Researcher: What is the target, and which part of it does the binder sit on? The two starting sequences are these, each chain numbered sequentially from its first residue.
Target sequence: MISPAQPTGAKPLTIARTKTQKVKDALEVAGAELVLTNEVLQEALPDEAKEDALVSRALEQNLEVESKVQQAADELTAVTKLLKAEEAHTEKLEKVIEGLVEANKK
Starting binder, a nanobody: QVQLQESGGGLVQAGGSLRLSCAASGSTSGIVAMDWDRQAPGKQRELVATITKNGLTAYADSVKGRFTISRDNAKNTVYLQMNSLKPEDTAVYYCNAVANERPFIYTEYWGQGTQVTVSS

Backbone model:
């Protein structure tokens, strides 16, 4: 005899996908802001200021941070795709189980 | 912009093998993941296999152990090796790519599809 389905809260895969999506969205906003900031600094700073060793190093570091944030966003985009596929598969199995449970109650 | 071209589909007998190819062209450096999806007549499209830029793979349960996704980075081409084919594998197979087209902007691209028919 198959046991009835247990009442459940949010599923772990749904939680993981949702949390991953929220982090991805936040990184995209921060990344877009960093892109704008770096563009403004490149255009607004005088060439003489950009030749200062401390200013030049800071500008280079900001571009490095932008690159790292881009890499993180790319990784989360790929992970979100994997999680959506696993979530859909789990939902199909649960619907099959629910149908079997309902048929047994008849 | 990314363009995807599938090839390798056809008619094959049950138990046989096929290898699908998906060549990506255009702005391919931003691709973060590629997959094969399939759609049988009257059914919803389903994920078959995926491969990320870092080489992580995932497969639908119905194809695990029979299908293998792989990538040739030099050719920007993703392959689906399909072994031990069954009539239920009959479908149009689509290549898909997700790409970072501009900083922090992602776009999904689809190929036109290639028909795979597995006869009894």
């Amino acid at each position: 005899m198959i046991s009835p389905a247990q009442p459940t809260g949010a599923k772990p895969l749904t939680i993981a996908r949702t949390k991953t999506q929220k982090v991805k969205d936040a990184l995209e906003v921060a990344g877009a802001e960093l892109v704008l900031t770096n563009e403004v600094l490149q255009e607004a700073l005088p060439d003489e200021a950009k030749e200062d060793a401390l200013v030049s190093r800071a500008l280079e570091q900001n571009l490095e941070v932008e690159s790292k944030v881009q890499q993180a966003a790319d990784e989360l985009t790929a992970v979100t795709k994997l999680l959506k596929a696993e979530e859909a598969h789990t939902e199909k199995l649960e619907k099959v189980i629910e149908g079997l449970v309902e048929a047994n109650k008849k | 912009q990314v363009q995807l071209q599938e090839s390798g589909g056809g008619l094959v007998q049950a138990g046989g093998s096929l290898r699908l190819s998906c060549a990506a062209s255009g702005s391919t450096s931003g691709i973060v993941a590629m997959d094969w999806d399939r759609q049988a007549p009257g059914k919803q499209r389903e994920l078959v296999a995926t491969i990320t830029k870092n080489g992580l793979t995932a497969y639908a349960d119905s194809v695990k152990g029979r299908f293998t996704i792989s990538r040739d980075n030099a050719k920007n081409t993703v392959y689906l090796q399909m072994n031990s084919l069954k009539p239920e594998d009959t479908a149009v197979y689509y290549c898909n790519a997700v790409a970072n087209e501009r900083p922090f902007i992602y776009t999904e691209y689809w190929g036109q599809g290639t028909q795979v028919t597995v006869s009894s």

Modeller: The target is a nascent polypeptide-associated complex subunit alpha-like UBA domain-containing protein from Burkholderiales, and the chain here may be only one domain of it. The site is a helical surface. Small or greasy residues (Gly31, Ala32, Val35, Val69, Ala73, Ala78) lie among charged ones: acidic Glu28, Glu66, Asp74 and Glu75, basic Lys81 and Lys92. Every structure and every verdict on binding here is computed; nothing has been measured.

Researcher: Trial 1 makes two edits in the binder's CDR3: asparagine 96 to lysine and tyrosine 106 to phenylalanine. Is it predicted to bind better or worse than the incumbent, which is the starting design?

Modeller: Asn96 only grazes the target's Lys81. Tyr106 does much more: it packs on Glu28, Ala73, Asp74 and Thr77, and its side chain hydrogen-bonds to Gln70, Asp74 and the backbone of Ala73 and Asp74. The prediction is far worse, so the incumbent stays. The model finds no reliable placement for either new residue. Phenylalanine keeps the ring but lacks the hydroxyl, so lost hydrogen bonding may contribute.

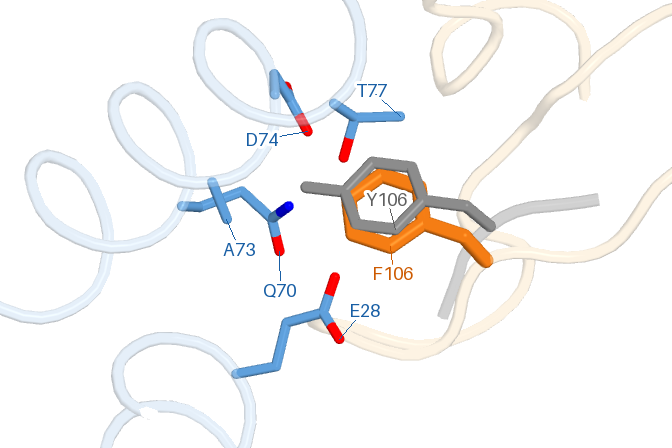
Tyrosine 106 to phenylalanine, old side chain in gray and new in orange, with target residues Glu28, Gln70, Ala73, Asp74 and Thr77 in blue. In every panel, a dashed line is a polar contact in that particular model; only those that persist from model to model count as bonds in the text.

Researcher: Trial 2 pairs proline 103 to aspartate with tyrosine 106 to glutamate, both in CDR3. Positive, negative or null for affinity?

Modeller: Pro103 makes only slight contact with Val35 and Gln70, while Tyr106 holds the packing and hydrogen bonds just described. Negative, by prediction, and plainly so; the incumbent is kept. Neither new side chain can be placed with confidence. Both edits add negative charge to a site with several acidic residues, which probably doesn't help.

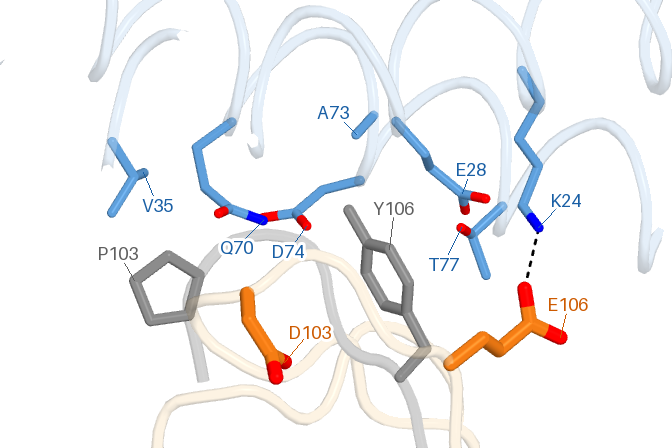
Proline 103 to aspartate and tyrosine 106 to glutamate, with target residues including Val35, Gln70, Ala73 and Asp74.

Researcher: Trial 3 has three edits: aspartate 35 to histidine in CDR1, and phenylalanine 104 to leucine and tyrosine 106 to phenylalanine in CDR3. Does that reduce predicted affinity?

Modeller: Asp35 forms a salt bridge with Lys81. Phe104 is the greasy centre of the contact, packing on Glu28, Gly31, Val35, Glu66, Val69, Gln70 and Ala73, while its backbone hydrogen-bonds to Gln70. Tyr106 is as before. Yes, affinity is expected to drop, and by a lot. The incumbent stands. With no dependable pose, the new contacts can't be read. One likely factor is that histidine can't supply aspartate's negative charge opposite Lys81.

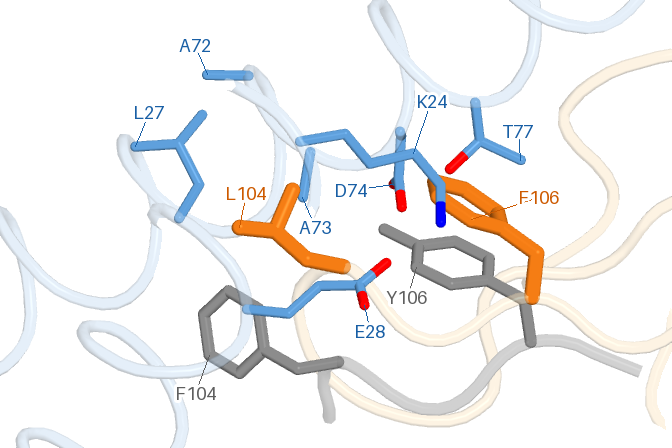
Phenylalanine 104 to leucine and tyrosine 106 to phenylalanine, the variant laid onto the earlier design's pose, with target residues including Leu27, Glu28, Ala73 and Asp74.

Researcher: How does trial 4 compare with the incumbent? It changes threonine 50 to lysine in CDR2, plus asparagine 96 to phenylalanine and phenylalanine 104 to serine in CDR3.

Modeller: Thr50 touches Lys81 and Leu82 only lightly, and Asn96 does the same with Lys81. Phe104 fills the greasy patch. The variant is predicted to fall far short of the incumbent, which remains. None of the three new residues gets a trustworthy position. Serine is small and polar, so it probably can't replace the ring's packing, though the other two edits may also matter.

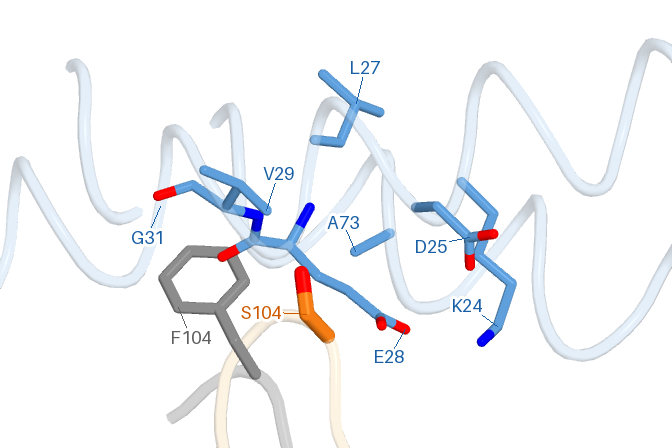
Phenylalanine 104 to serine, the variant laid onto the earlier design's pose, with target residues including Leu27, Glu28, Gly31 and Ala73.

Researcher: Trial 5 edits asparagine 54 to aspartate in CDR2 and phenylalanine 104 to methionine in CDR3. Is that deleterious?

Modeller: Asn54 hydrogen-bonds to Glu75, and Phe104 has its broad packing. Deleterious, yes, according to the prediction, by a plain margin; the incumbent holds. Here the pose is readable. Met104 packs on Gly31, Ala32, Val69 and Gln70 and keeps the backbone hydrogen bond to Gln70, but loses Glu28, Val35, Glu66 and Ala73. Asp54 now sits near Glu75, and that like charge is a probable cost. The two effects can't be separated.

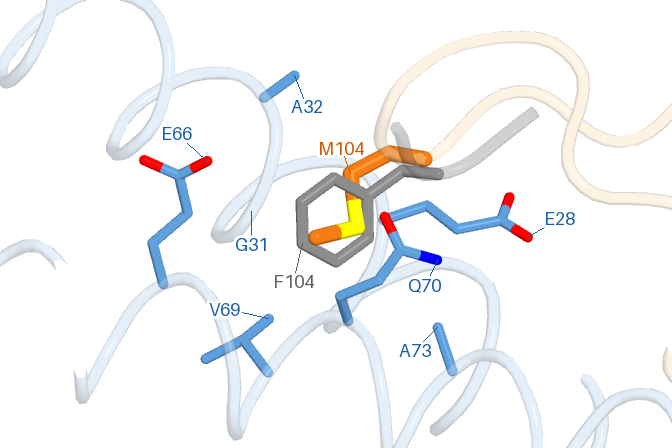
Phenylalanine 104 to methionine, with target residues including Gly31, Ala32, Val69, Gln70 and Ala73.

Researcher: True or false: trial 6 outperforms the incumbent. Its edits are aspartate 35 to glutamate in CDR1, and valine 98 to phenylalanine and tyrosine 106 to arginine in CDR3.

Modeller: Asp35 pairs with Lys81, Val98 packs on that same lysine, and Tyr106 carries its usual network. False, the model says: it underperforms by a wide margin, and the incumbent is unchanged. No reliable pose emerges. Glutamate keeps the negative charge, so charge alone evidently doesn't rescue this combination. Arginine's loss of the aromatic ring at 106 may be part of the trouble.

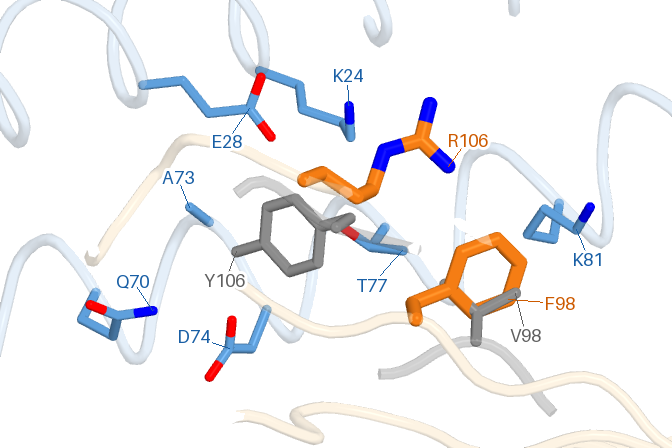
Valine 98 to phenylalanine and tyrosine 106 to arginine, with target residues including Gln70, Asp74, Thr77 and Lys81.

Researcher: Trial 7 joins asparagine 54 to histidine in CDR2 with phenylalanine 104 to leucine in CDR3. Better or worse than the incumbent?

Modeller: The residues being replaced are the hydrogen-bond partner of Glu75 and the ring on the greasy patch. Far worse, in the model's estimate; the incumbent carries on. Neither replacement settles into a believable position. Leucine is greasy but not aromatic, and perhaps covers less of the patch than phenylalanine. The histidine can't be ruled out as a cause.

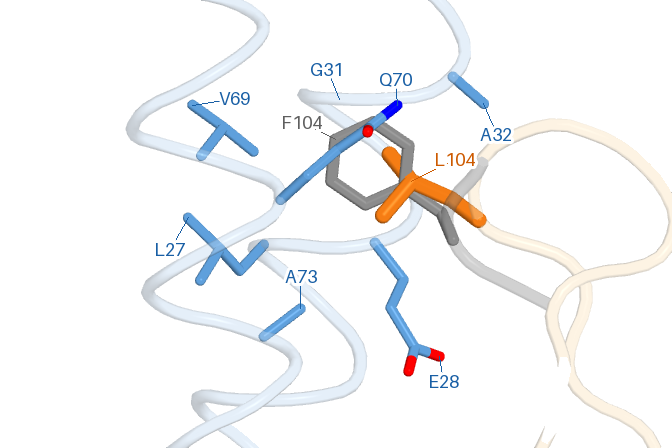
Phenylalanine 104 to leucine, with target residues including Gly31, Ala32, Val69, Gln70 and Ala73.

Researcher: Rate trial 8 for affinity: valine 32 to isoleucine in CDR1 and asparagine 100 to arginine in CDR3.

Modeller: Val32 packs on Asp74 and Thr77, and Asn100 hydrogen-bonds to Asp74. Positive, by prediction, and a clear gain, so this variant becomes the incumbent. Ile32 keeps both contacts and adds Ala78. Arg100 packs on Gln70 and Asp74 and forms a salt bridge with Asp74, though Asn54 loses its hydrogen bond to Glu75. A positive charge facing an acidic residue is a plausible source of the gain, but the isoleucine came with it.

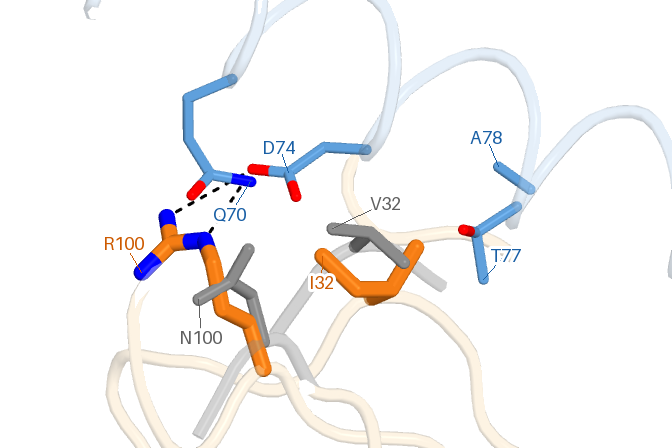
Valine 32 to isoleucine and asparagine 100 to arginine, with target residues Gln70, Asp74, Thr77 and Ala78.

Researcher: On that new incumbent, trial 9 edits alanine 33 to glutamine in CDR1 and glutamate 101 to valine in CDR3. Does affinity go down?

Modeller: Ala33 just brushes Lys81, and Glu101 has no steady contact with the target. No, affinity is predicted to rise, again by a clear step, and both edits are carried forward. Gln33 packs on Ala78, as its longer side chain might allow, while Val101 still touches nothing steadily. Ile32 gives up Ala78, and Thr52 gives up Ala78 and Leu82. With contacts both won and lost, the interface doesn't fully explain the gain.

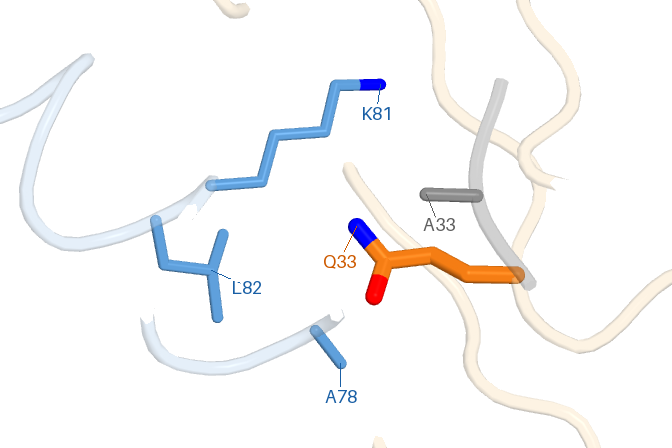
Alanine 33 to glutamine, with target residues Ala78, Lys81 and Leu82.

Researcher: How does trial 10 measure up to the incumbent? It takes methionine 34 to threonine in CDR1, leucine 56 to glutamate in CDR2 and alanine 99 to valine in CDR3.

Modeller: None of the three original residues has a steady contact with the target. The variant is predicted to outperform the incumbent clearly, and it takes over that role. Thr34 and Val99 still make no steady contact, and Glu56 ends up near Glu75, a like charge that ought to be unhelpful. The contacts don't account for this result.

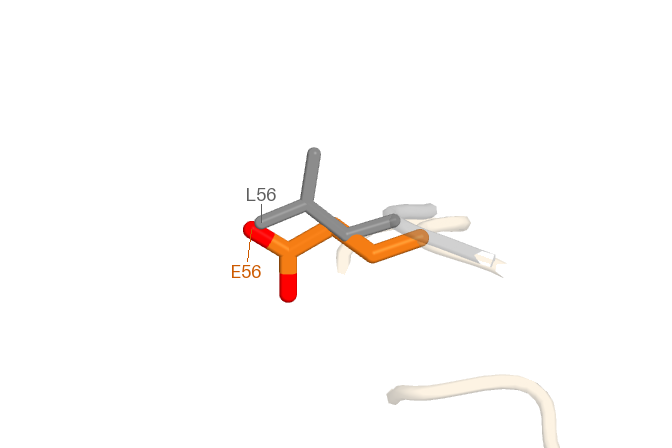
Leucine 56 to glutamate, a position with no target residue close enough to be drawn.

Researcher: Trial 11 edits glutamine 33 to alanine in CDR1, glutamate 56 to isoleucine in CDR2 and valine 98 to glycine in CDR3. Is it deleterious?

Modeller: Gln33 packs on Ala78, Glu56 sits near Glu75, and Val98 packs on Lys81. Yes, it is predicted to be strongly deleterious, and the incumbent stays. Ala33 and Gly98 merely skim Lys81. Ile56 removes the like charge but gains no steady contact, and Phe104 picks up Glu66. Trimming two side chains at the interface probably costs packing.

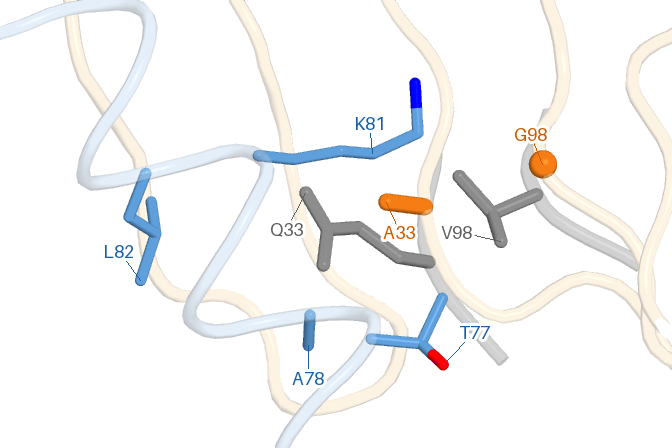
Glutamine 33 to alanine and valine 98 to glycine, with target residues Thr77, Ala78, Lys81 and Leu82.

Researcher: True or false: trial 12 beats the incumbent. All three edits are in CDR3: asparagine 96 to serine, proline 103 to isoleucine and tyrosine 106 to lysine.

Modeller: In the incumbent, Asn96 hydrogen-bonds to Lys81. Pro103 lightly meets Val35 and Gln70, and Tyr106 keeps its packing and its hydrogen bonds to Gln70 and Asp74. False; it is predicted to do far worse, and the incumbent remains. No new contact can be trusted. Lysine could in principle attract Asp74, but it lacks tyrosine's aromatic ring, which may matter more.

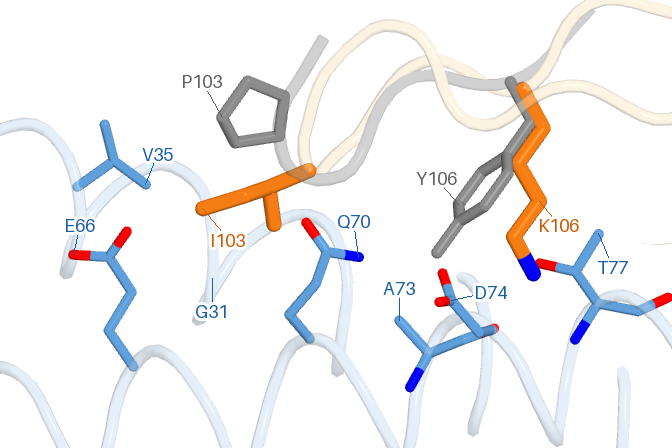
Proline 103 to isoleucine and tyrosine 106 to lysine, the variant laid onto the earlier design's pose, with target residues including Val35, Gln70, Ala73 and Asp74.

Researcher: Trial 13 also stays in CDR3: asparagine 96 to tryptophan, phenylalanine 104 to histidine and tyrosine 106 to leucine. Better or worse?

Modeller: At stake are the Lys81 hydrogen bond from Asn96, the greasy packing of Phe104 and the mixed network of Tyr106. Much worse, the model predicts, so the incumbent is retained. It offers no firm placement for the new residues. Leucine can't form tyrosine's side-chain hydrogen bonds, one likely loss among three simultaneous changes.

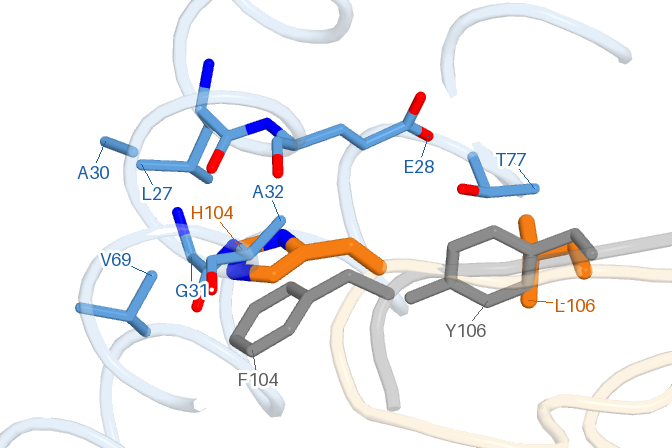
Phenylalanine 104 to histidine and tyrosine 106 to leucine, the variant laid onto the earlier design's pose, with target residues including Glu28, Gly31, Val69 and Thr77.

Researcher: Positive, negative or null for trial 14? It changes glutamine 33 to aspartate and aspartate 35 to leucine in CDR1, and tyrosine 106 to histidine in CDR3.

Modeller: Gln33 packs on Ala78, Asp35 pairs with Lys81, and Tyr106 spans Glu28 to Thr77. Negative, by prediction, and heavily; the incumbent survives. Asp33 hardly meets Ala78. Leu35 packs on Lys81 without a salt bridge, since it has no charge, and that is a probable cost. His106 packs on Ala73 and Thr77 and hydrogen-bonds to Asp74 and Thr77, but loses Glu28 and Gln70. Contacts from Ile32, Thr50 and Asn54 also disappear.

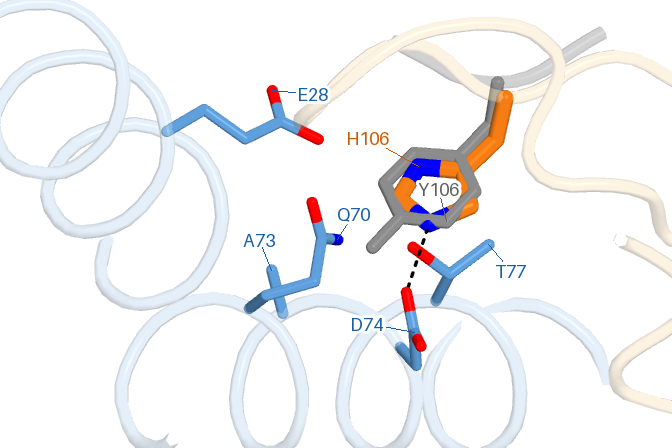
Tyrosine 106 to histidine, with target residues Glu28, Gln70, Ala73, Asp74 and Thr77.

Researcher: Does trial 15 reduce affinity? It edits isoleucine 32 to alanine in CDR1, and valine 98 to isoleucine and arginine 100 to asparagine in CDR3.

Modeller: Ile32 packs on Asp74 and Thr77, Val98 on Lys81, and Arg100 on Gln70 while bridging to Asp74. Yes, a plain decrease is predicted, and the incumbent stays. Ala32 scarcely reaches Asp74, Ile98 shifts to Thr77, and Asn100 hydrogen-bonds to Gln70. Some contacts appear elsewhere, such as Asp35 packing on Lys81. Losing the charge pair with Asp74 is a likely contributor, though not an isolated one.

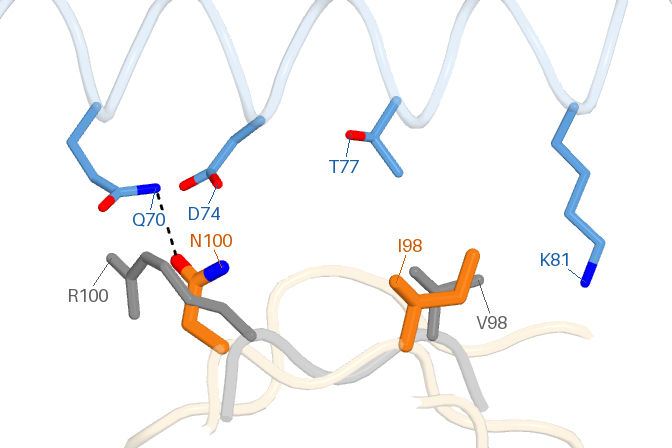
Valine 98 to isoleucine and arginine 100 to asparagine, with target residues Gln70, Asp74, Thr77 and Lys81.

Researcher: How does trial 16 stand against the incumbent, with glutamine 33 to methionine and aspartate 35 to tyrosine in CDR1, and phenylalanine 104 to asparagine in CDR3?

Modeller: The originals pack on Ala78, pair with Lys81 and cover the greasy patch, respectively. The variant is predicted to fall far short, and the incumbent is kept. Met33 packs on Ala78 and Lys81, and Tyr35 packs on and hydrogen-bonds to Lys81, yet Asn104 packs only on Glu28. Asn96 also loses Lys81, and Tyr106 loses Glu28. A polar side chain at 104 probably suits the greasy patch poorly.

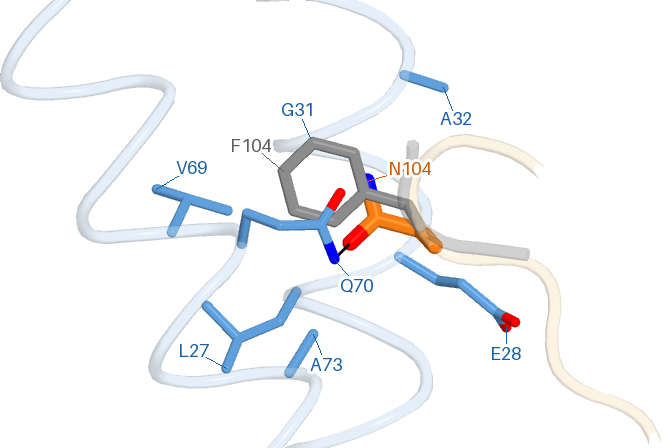
Phenylalanine 104 to asparagine, with target residues including Glu28, Gly31, Val69, Gln70 and Ala73.

Researcher: Is trial 17 deleterious? Its edits are isoleucine 32 to valine in CDR1, and asparagine 96 to arginine and tyrosine 106 to glycine in CDR3.

Modeller: Ile32 packs on Asp74 and Thr77, Asn96 hydrogen-bonds to Lys81, and Tyr106 has its full network. Yes, strongly so, the prediction says, and the incumbent is not replaced. The new residues have no dependable pose. Glycine has no side chain to pack or hydrogen-bond, a likely part of the loss.

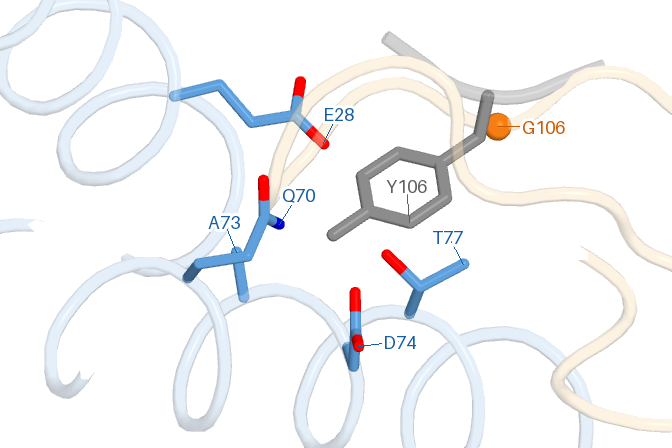
Tyrosine 106 to glycine, the variant laid onto the earlier design's pose, with target residues Glu28, Gln70, Ala73, Asp74 and Thr77.

Researcher: Which design stands at the end?

Modeller: The one from trial 10, predicted to bind far better than the start. It carries isoleucine 32, glutamine 33, threonine 34, glutamate 56, valine 99, arginine 100 and valine 101.
Final binder: QVQLQESGGGLVQAGGSLRLSCAASGSTSGIIQTDWDRQAPGKQRELVATITKNGETAYADSVKGRFTISRDNAKNTVYLQMNSLKPEDTAVYYCNAVVRVRPFIYTEYWGQGTQVTVSS

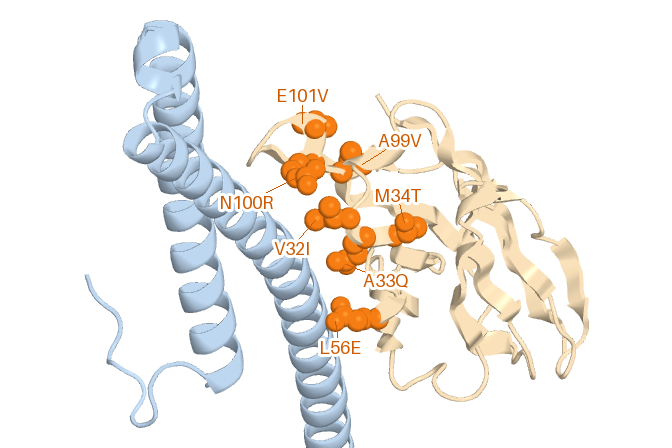
The whole final complex, target in pale blue and binder in pale orange, with the side chains that differ from the start as orange spheres.

Researcher: What does this target want from a binder?

Modeller: Every trial combined edits, so these lessons are what the predictions favor, not proof about single residues. At 104 they favor phenylalanine, a large greasy ring over Gly31, Val35, Val69 and Ala73; every trial replacing it loses, whether with leucine, methionine, serine, histidine or asparagine. At 106 they favor tyrosine, which both packs and hydrogen-bonds around Gln70 and Asp74. Phenylalanine, leucine, histidine, glycine and charged replacements all appear in losing variants.

At 35, aspartate facing Lys81 looks best kept: even glutamate sits in a losing combination. Arginine at 100 suits acidic Asp74, and the trial returning it to asparagine loses. Isoleucine at 32 and glutamine at 33 belong to the best design, and variants that replace them do worse, always with other edits present. Valine at 98 and asparagine at 96, both near Lys81, also look worth keeping, with the same doubt.

Avoid small or polar side chains at 104, and avoid giving up the ring or the hydroxyl at 106. Be wary of added negative charge near Glu75, but not absolute about it: aspartate 54 appears in a losing variant, while glutamate 56 sits in the best one. The gains that came with positions 34, 56, 99 and 101 have no clear explanation in the contacts. Glu46 with Lys92 and Leu47 with Ala85 were never varied, so their importance remains untested.